# Fitting a nanobody to a mixed surface on Mycoplasma inorganic diphosphatase

A surface that mixes hydrophobic and charged side chains poses a chemical problem: covering the first is usually favorable, while stripping water from the second is costly unless they find new partners. The site considered here, on the inorganic diphosphatase of Mycoplasma, is such a surface, with aromatic and aliphatic residues set among carboxylates across helices, strands and loops.

The target sequence is: MSKNNIVECFIEIAKHSNLKYECVDGKLKLDRVLFGSMVYPHNYGYISDTLAEDGDPLDVVVLSNFSVTPGTYLDCKILGSLEMVDSGEQDWKVIAIMDADPRLKHINSLDDVPQHWIAELRNFFESYKQLENKKVSLGNFISLEFTLSLIEESKTRWRTQRGE

The starting binder is a nanobody (VHH) with the sequence: EVQVVESGGGLVQPGGSLRLSCAASGFPSGSTIYNVGWYRQAPGNQHERVAIILGSGYTGYPDSVKGRFTISRDNAKNTGYLQMNSLKSEDTAVYYCAAQARDGPSTVYWGQGTQVTVSS

Predicted complex (target, then binder):
Amino acid sequence: MSKNNIVECFIEIAKHSNLKYECVDGKLKLDRVLFGSMVYPHNYGYISDTLAEDGDPLDVVVLSNFSVTPGTYLDCKILGSLEMVDSGEQDWKVIAIMDADPRLKHINSLDDVPQHWIAELRNFFESYKQLENKKVSLGNFISLEFTLSLIEESKTRWRTQRGE
Amino acid sequence: EVQVVESGGGLVQPGGSLRLSCAASGFPSGSTIYNVGWYRQAPGNQHERVAIILGSGYTGYPDSVKGRFTISRDNAKNTGYLQMNSLKSEDTAVYYCAAQARDGPSTVYWGQGTQVTVSS
């Protein structure tokens, strides 16, 4: 069975938190506490083995009724992405669900999720850097097919950098 | 109803050029083309992404076509384009356009494909 829409993700920020964690020398460490009073409405982190053009892994939001412990790796089903401009630079937030959650088996695209969750994500990302005096402009959502193309490019970039 | 129609395919010699067009119509609420992708499939192979252009203007290409193919879009005409230069025999395939409208459902609309054949 093809797994091209299932990727491994690492969770940095739990649903309903502003505490960002990272792994350093085998320890899970608090990296920072984010500025805003609005907390992340869903789990947030990055897709394993990816490299965006800015040198960081590709960001992901993992939609769920449940908070995921930061430092967890999990398999996620990709639904699409949100296109953003953050301080003049292109940015994408991949949107996914936990592959292991039986409640979400019927979800295959952004249109299948509760649409208020999508509204909450837009509202959050429009505002979350306001106290940092940074402006974020949102584009539209990008469908699964185009999102998979972005992910494939990021994985290729990651592999190429390693082969240097 | 939404229609996506490719055109511009044909037979060309190695080293030649073709320009594919992807005309979209019937998007909900009079919306315009937003994201465009070109994909191809040769007999016996899986689909391969060839180019994407996103609403922001971002373009992406796999290494197999980078530097030879250029995707573009004309929002006034609701049309996407793929300029293919320095064509090789391995570029022979049916080329499909995928289009997503600005605002609205995340549905991707596909054309029926146009044949590109590169042969001496």

All structures and outcomes below come from computational prediction rather than measurement, and real binding may differ. Numbering is sequential along each chain and follows no antibody scheme. In each round, a script edits the best design so far.

## CDR1 and CDR2 against the target helix

The first round combines G37->R/L54->N. The binder's G37, in CDR1, only grazes target F146, while its L54, in CDR2, nestles among target W92, I142, F146 and L150. The predicted effect is strongly negative. No reliable binding pose emerges, so there are no new contacts to interpret. Crowding by arginine and the loss of a hydrophobic side chain are both plausible causes, which this pair cannot separate.

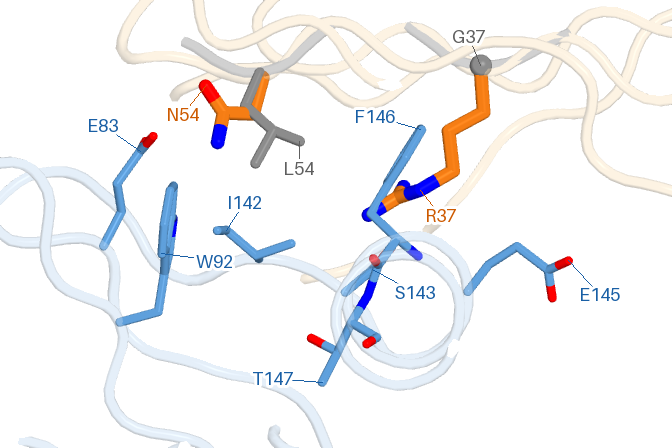
G37->R/L54->N laid onto the earlier design's pose, with old side chains in gray, new ones in orange and target residues, including W92, I142 and F146, in blue. Each close-up shows one of several predicted models, with close polar atoms joined by dashes; a bond that most other predictions lack is treated as absent in the text.

Working again from the starting design, V36->L enlarges a binder residue that has only marginal contact with target F146. Predicted affinity is essentially unchanged, and the edit is not kept. Leucine stays just as peripheral, and a new contact between binder W110 and target M1 brings no evident benefit.

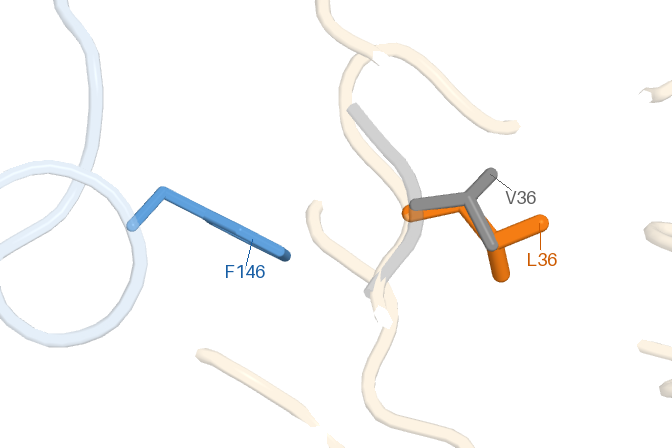
V36->L beside target F146.

## CDR3 and CDR1 around target N140 and F141

In CDR3, P105->I replaces a proline that scarcely reaches target D111. The variant is predicted to bind more tightly and becomes the best design so far. Isoleucine lies against target L110 and F141, while binder S106 loses its backbone hydrogen bond to target D111. The added hydrophobic burial probably outweighs that loss.

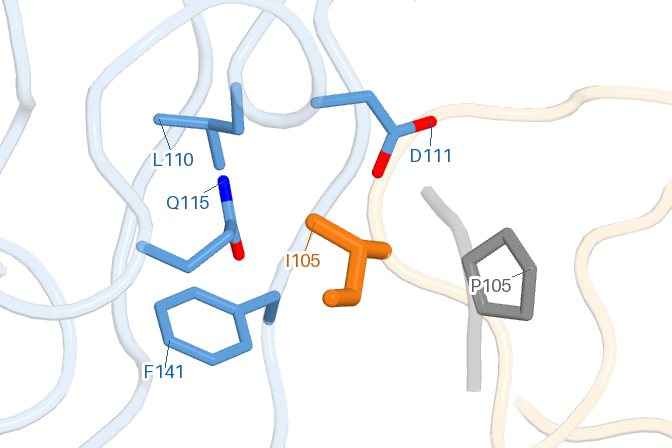
P105->I with target L110, D111, Q115 and F141.

The edit Y34->E removes a CDR1 tyrosine that hydrogen-bonds to target E83 and rests on target N140. Predicted affinity is higher, and the edit is carried forward alongside P105->I. Glutamate forms a hydrogen bond with N140, while the backbone of binder R102 loses its bond to the same residue. These contacts do not readily explain the gain, especially with an acid now placed near E83.

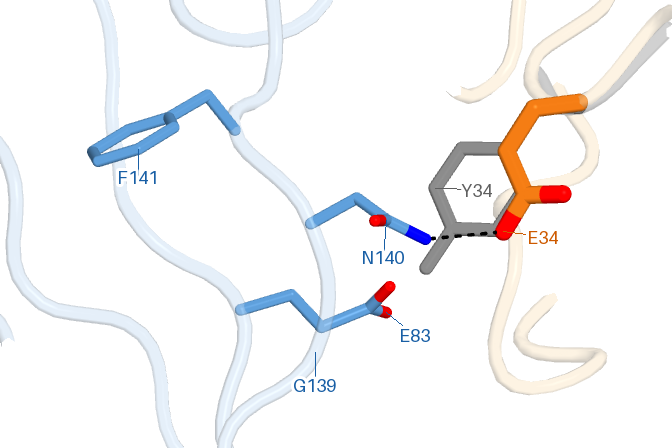
Y34->E with target E83, G139, N140 and F141.

Next, R102->S shortens a CDR3 residue that now only brushes target N140. The variant is level by the score and is set aside. Serine restores the backbone bond to N140, and binder Y58 gains contact with target Q90. Several contacts along the target helix lapse, including the salt bridge from binder R49 to target E152, so the changes may cancel.

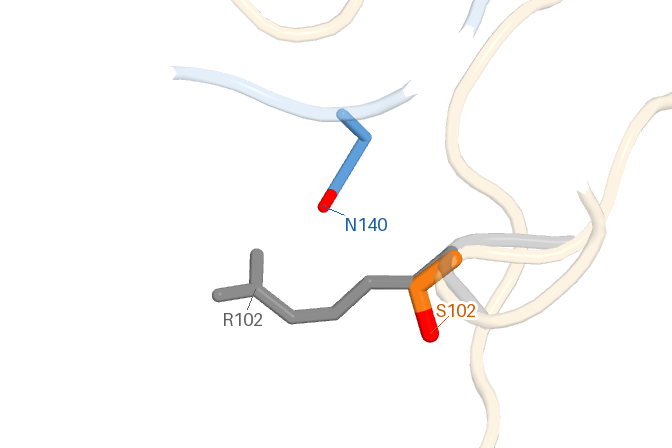
R102->S beside target N140.

## The helix face and its polar borders

The pair G37->Y/Y58->D alters the binder's glycine at the fringe of target F146 and a CDR2 tyrosine that covers target W92 and L150 while hydrogen-bonding to target E153. Predicted affinity is far lower, and the binder can no longer be placed with confidence. A ring may not fit at position 37, and aspartate at 58 would trade aromatic packing for a negative charge near E153. Either could be responsible, and neither is kept.

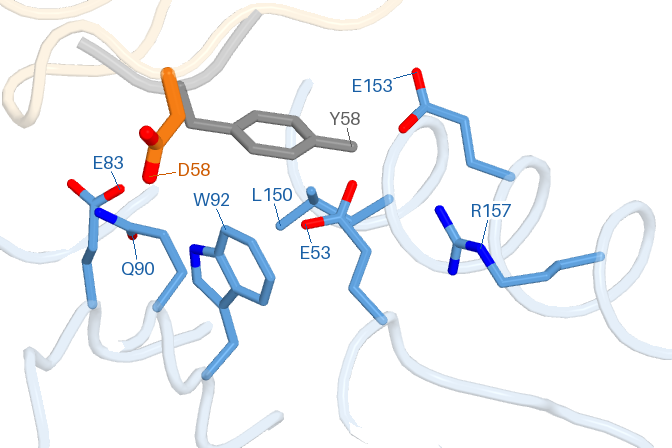
Y58->D laid onto the earlier design's pose, near target W92, L150, E153 and R157.

With R102->N, another small polar residue replaces the binder's arginine at the edge of target N140. The predicted effect is neutral, so arginine stays. Like serine, asparagine bonds to N140 through its backbone, which suggests that neither this bond nor the side chain counts for much here.

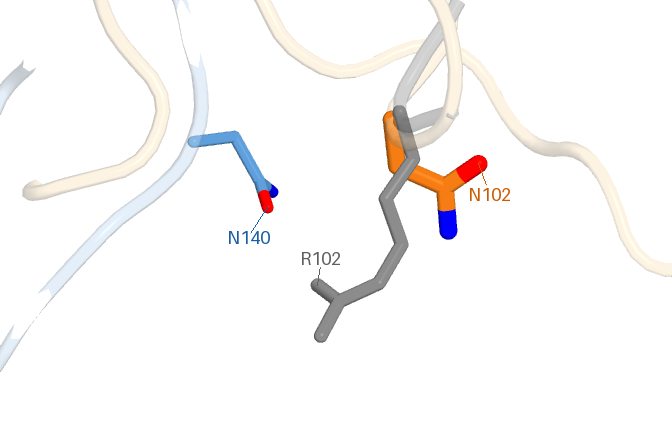
R102->N beside target N140.

In CDR1, N35->H changes a residue that leans on target F146. The variant is predicted to bind about as tightly as the best design so far and is not adopted. Histidine keeps that contact, reaches target I142 and hydrogen-bonds to the backbone of target F141. Binder E34 meanwhile settles against target N140 and close to the like charge of target E83, which may offset the additions.

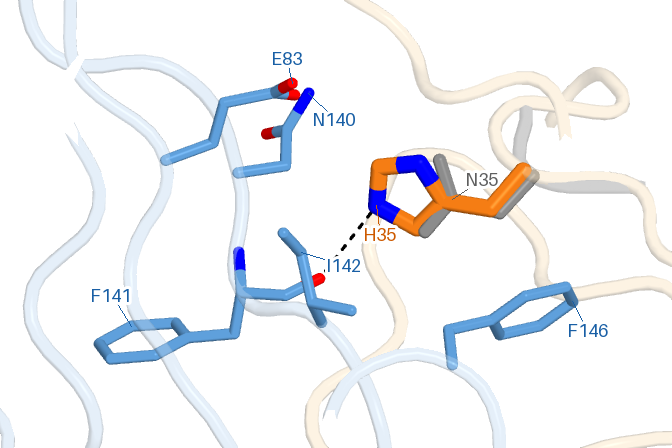
N35->H with target E83, N140, F141, I142 and F146.

The edit Y58->K puts a flexible cation in place of the binder's ring that lies across target W92 and L150 and bonds to target E153. The result is inferior by the score, and tyrosine is retained. Lysine still touches W92 and L150 and forms salt bridges with target E53 and E153. However, it also approaches the positive target R157, and binder R49 loses its bridges to target E152 and E153. The new ion pairs seem largely to displace existing ones, and a thin chain probably covers this patch less well than a ring.

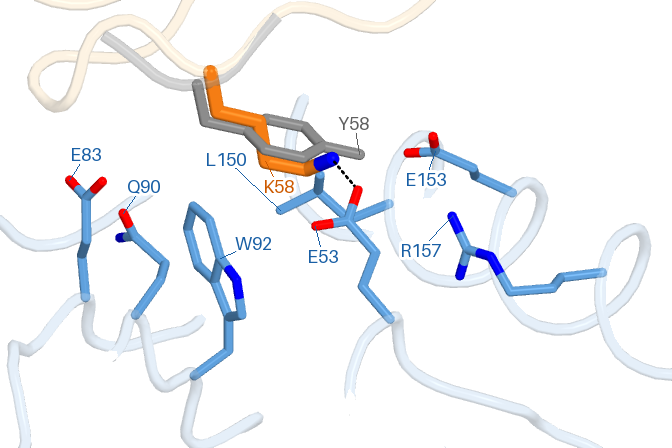
Y58->K among target E53, W92, L150, E153 and R157.

A single edit, G37->I, adds a branched side chain where the binder hardly meets target F146. This variant is predicted to bind more weakly and is dropped. Isoleucine does pack against F146, but binder Y39 switches its hydrogen bond from target S149 to E145, and binder R49 loses its bridge to target E152 and its packing on E153. Bulk here appears to disturb the neighboring framework contacts, consistent with both earlier pairs that enlarge this glycine.

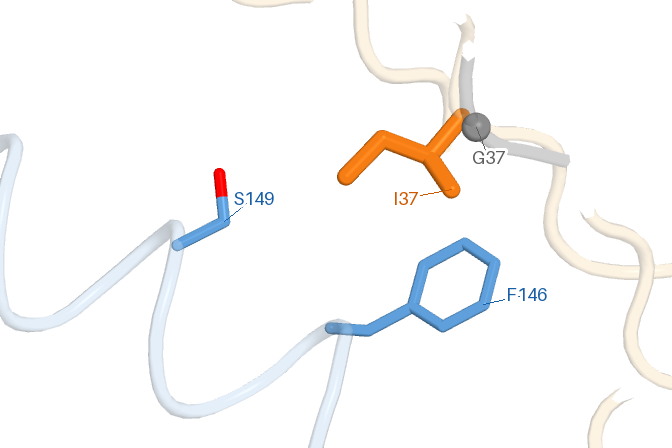
G37->I with target F146 and S149.

The following round makes L54->N alone, exchanging the binder's leucine amid target W92, I142, F146 and L150 for an amide of similar size. Predicted affinity is much lower, no dependable pose is found, and leucine stays. A polar group probably pays for dehydration in this hydrophobic cluster without finding partners. This edit would suffice to explain the first round, although that does not show G37->R to be harmless.

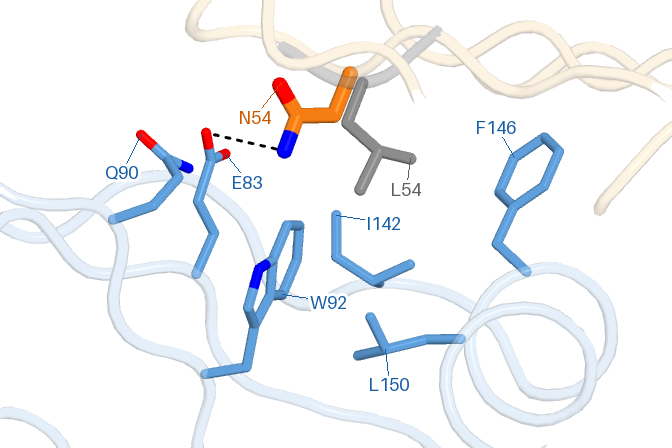
L54->N among target W92, I142, F146 and L150.

Two CDR3 positions change in A98->L/S106->R: the alanine makes glancing contact with target F146, and the serine hydrogen-bonds to target D111. The pair is far inferior by the score and is discarded. Leucine meets target E145 and F146, and arginine forms a salt bridge with D111. Yet binder Y39 and W110 both lose their packing against E145, and binder L54 parts from target I142. The larger residues may prop the interface open, though their separate roles are unknown.

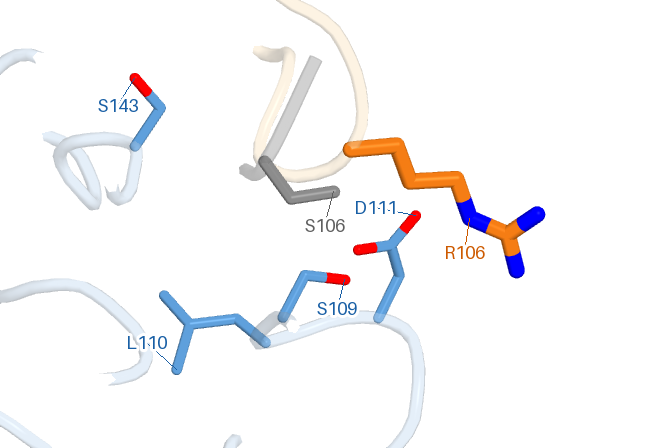
S106->R with target S109, L110, D111 and S143.

In L54->E/S106->H, an acid replaces the binder's leucine in the cluster around target W92 and F146, and histidine replaces the serine bonded to target D111. The predicted effect is severely negative, leaving the pose uncertain, and the pair is rejected. Burying a charge at position 54 is the likelier cause, given the result with asparagine, but a contribution from histidine cannot be excluded.

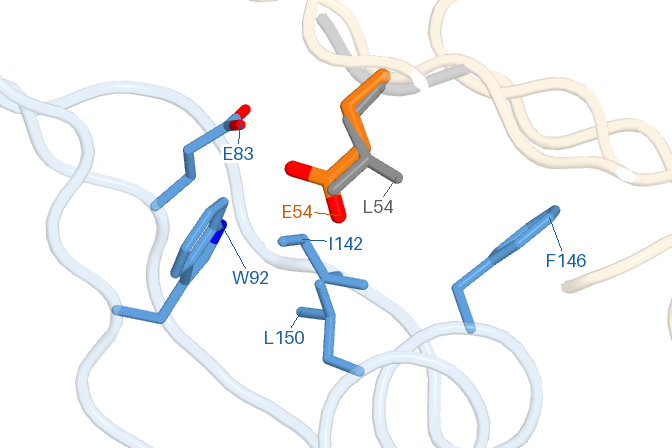
L54->E laid onto the earlier design's pose, among target E83, W92, I142, F146 and L150.

## The target strands around E83 and F141

The edit S56->M replaces a CDR2 serine that hydrogen-bonds to target E83 and Q90, with a further bond from its backbone to E83. Predicted affinity hardly moves, and the edit is not retained. Methionine keeps the backbone bond and spreads over target E83, M84, V85, S137, L138 and G139. That packing may only repay the loss of the serine's side-chain bonds and of contacts elsewhere, including that of binder L54 with target F146.

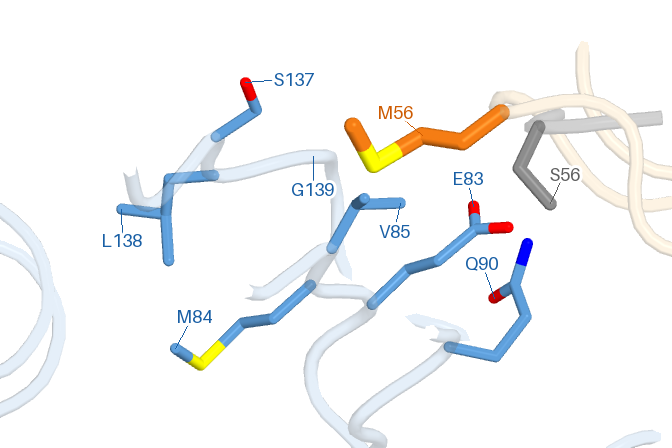
S56->M with target E83, M84, V85, Q90, S137, L138 and G139.

The combination V36->L/S56->L revisits the binder's valine on the margin of target F146 and its serine bonded to target E83 and Q90. It is superior by the score, and both edits enter the best design so far. Binder L36 remains peripheral, whereas L56 keeps the backbone bond and covers target E83, M84, V85, S137 and G139. Binder N35 gains a hydrogen bond to the backbone of target F141, while some contacts with target S149 and E152 disappear.

Since V36->L alone is neutral in the starting design, packing by L56 is the more plausible source of the gain. That edit is never tested alone, however, and methionine covers similar ground without benefit, so leucine's branched shape or cooperation between the edits may matter.

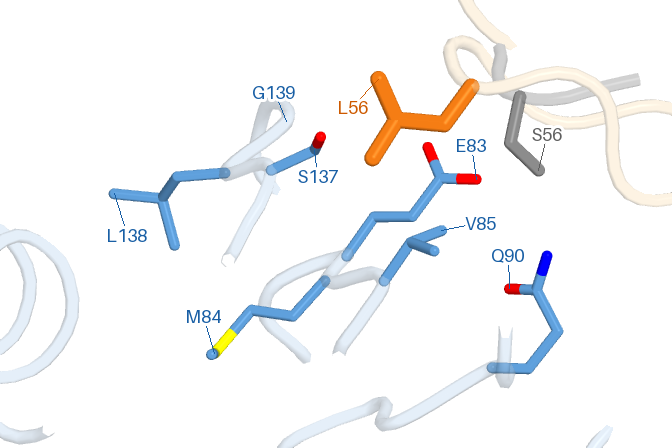
S56->L with target E83, M84, V85, S137 and G139.

Then L56->H/G57->D changes the binder's new leucine, lying across the target strands, and the adjacent glycine, which just skims target E83. The variant is predicted to bind more weakly and is not carried forward. Histidine hydrogen-bonds to E83 but packs only against target V85, and aspartate finds no stable partner. Binder I52 shifts from target F146 and L150 to S149, while some polar contacts with the helix return. Reduced hydrophobic cover and an extra acid near E83 could each contribute.

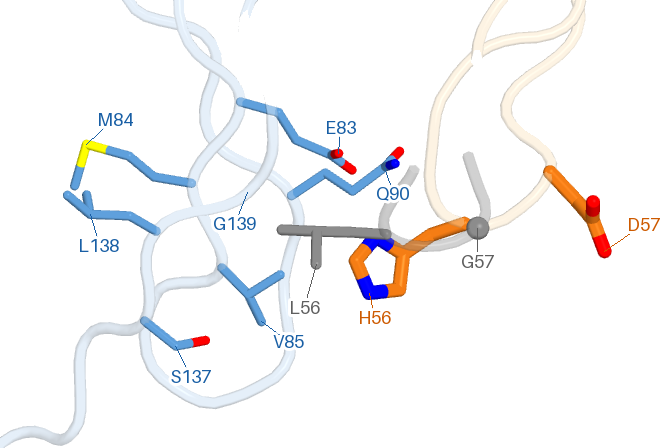
L56->H/G57->D near target E83, M84, V85 and Q90.

The edit N35->W places an indole where the binder's asparagine touches target F146 and bonds to the backbone of target F141. Predicted affinity is far lower, with no trustworthy pose, and asparagine is kept. Because histidine is tolerated here in an earlier design, tryptophan probably exceeds the available space.

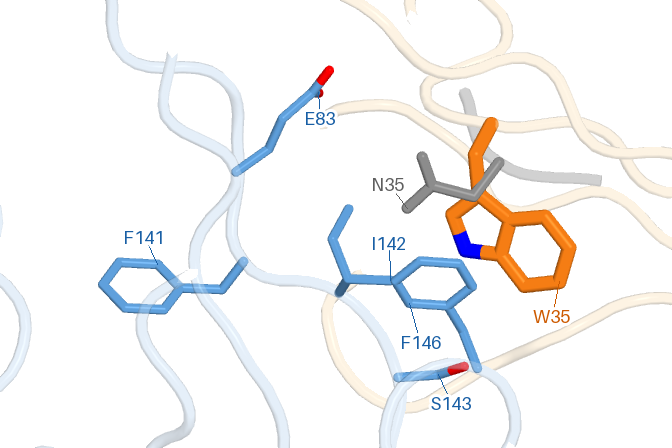
N35->W with target E83, F141, I142, S143 and F146.

## The interface as a whole

The best design overall carries Y34->E/V36->L/S56->L/P105->I. It is predicted to bind far more tightly than the starting design, with a confidently modelled interface.

Its sequence is: EVQVVESGGGLVQPGGSLRLSCAASGFPSGSTIENLGWYRQAPGNQHERVAIILGLGYTGYPDSVKGRFTISRDNAKNTGYLQMNSLKSEDTAVYYCAAQARDGISTVYWGQGTQVTVSS

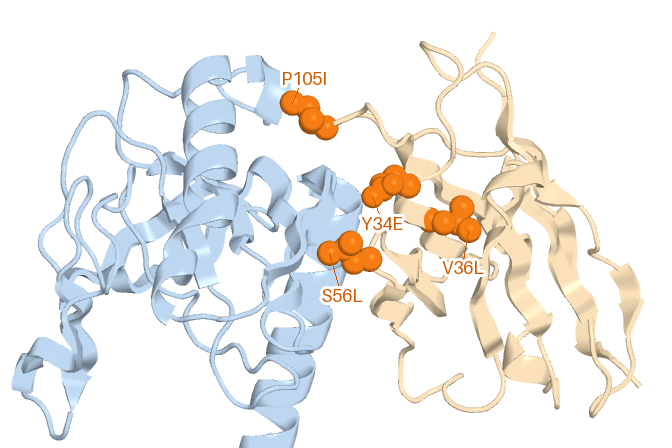
The whole final complex, with the target in pale blue, the binder in pale orange and the side chains that differ from the start as orange spheres.

The predictions favor a binder that covers the target's hydrophobic cluster of W92, I142, F146 and L150. Binder L54 is central, supported by I52 and by Y58, whose ring and hydroxyl suit the border between that cluster and target E153. Branched hydrophobic residues are favored on the flanks: isoleucine at binder position 105 against target L110 and F141, and leucine at 56, in company with L36, over the strands around target V85. Glutamate is preferred to tyrosine at binder position 34 for unclear reasons, while 102 accepts several polar residues. Binder Y39, R49, Q100 and W110 supply further contacts, though none is tested by an edit.

The predictions disfavor a polar residue at binder position 54, lysine at 58, tryptophan at 35, bulk in place of G37, and the pairs A98->L/S106->R and L56->H/G57->D. On this surface, they favor extending hydrophobic contact at the edges while leaving the close fit around target F146 uncrowded.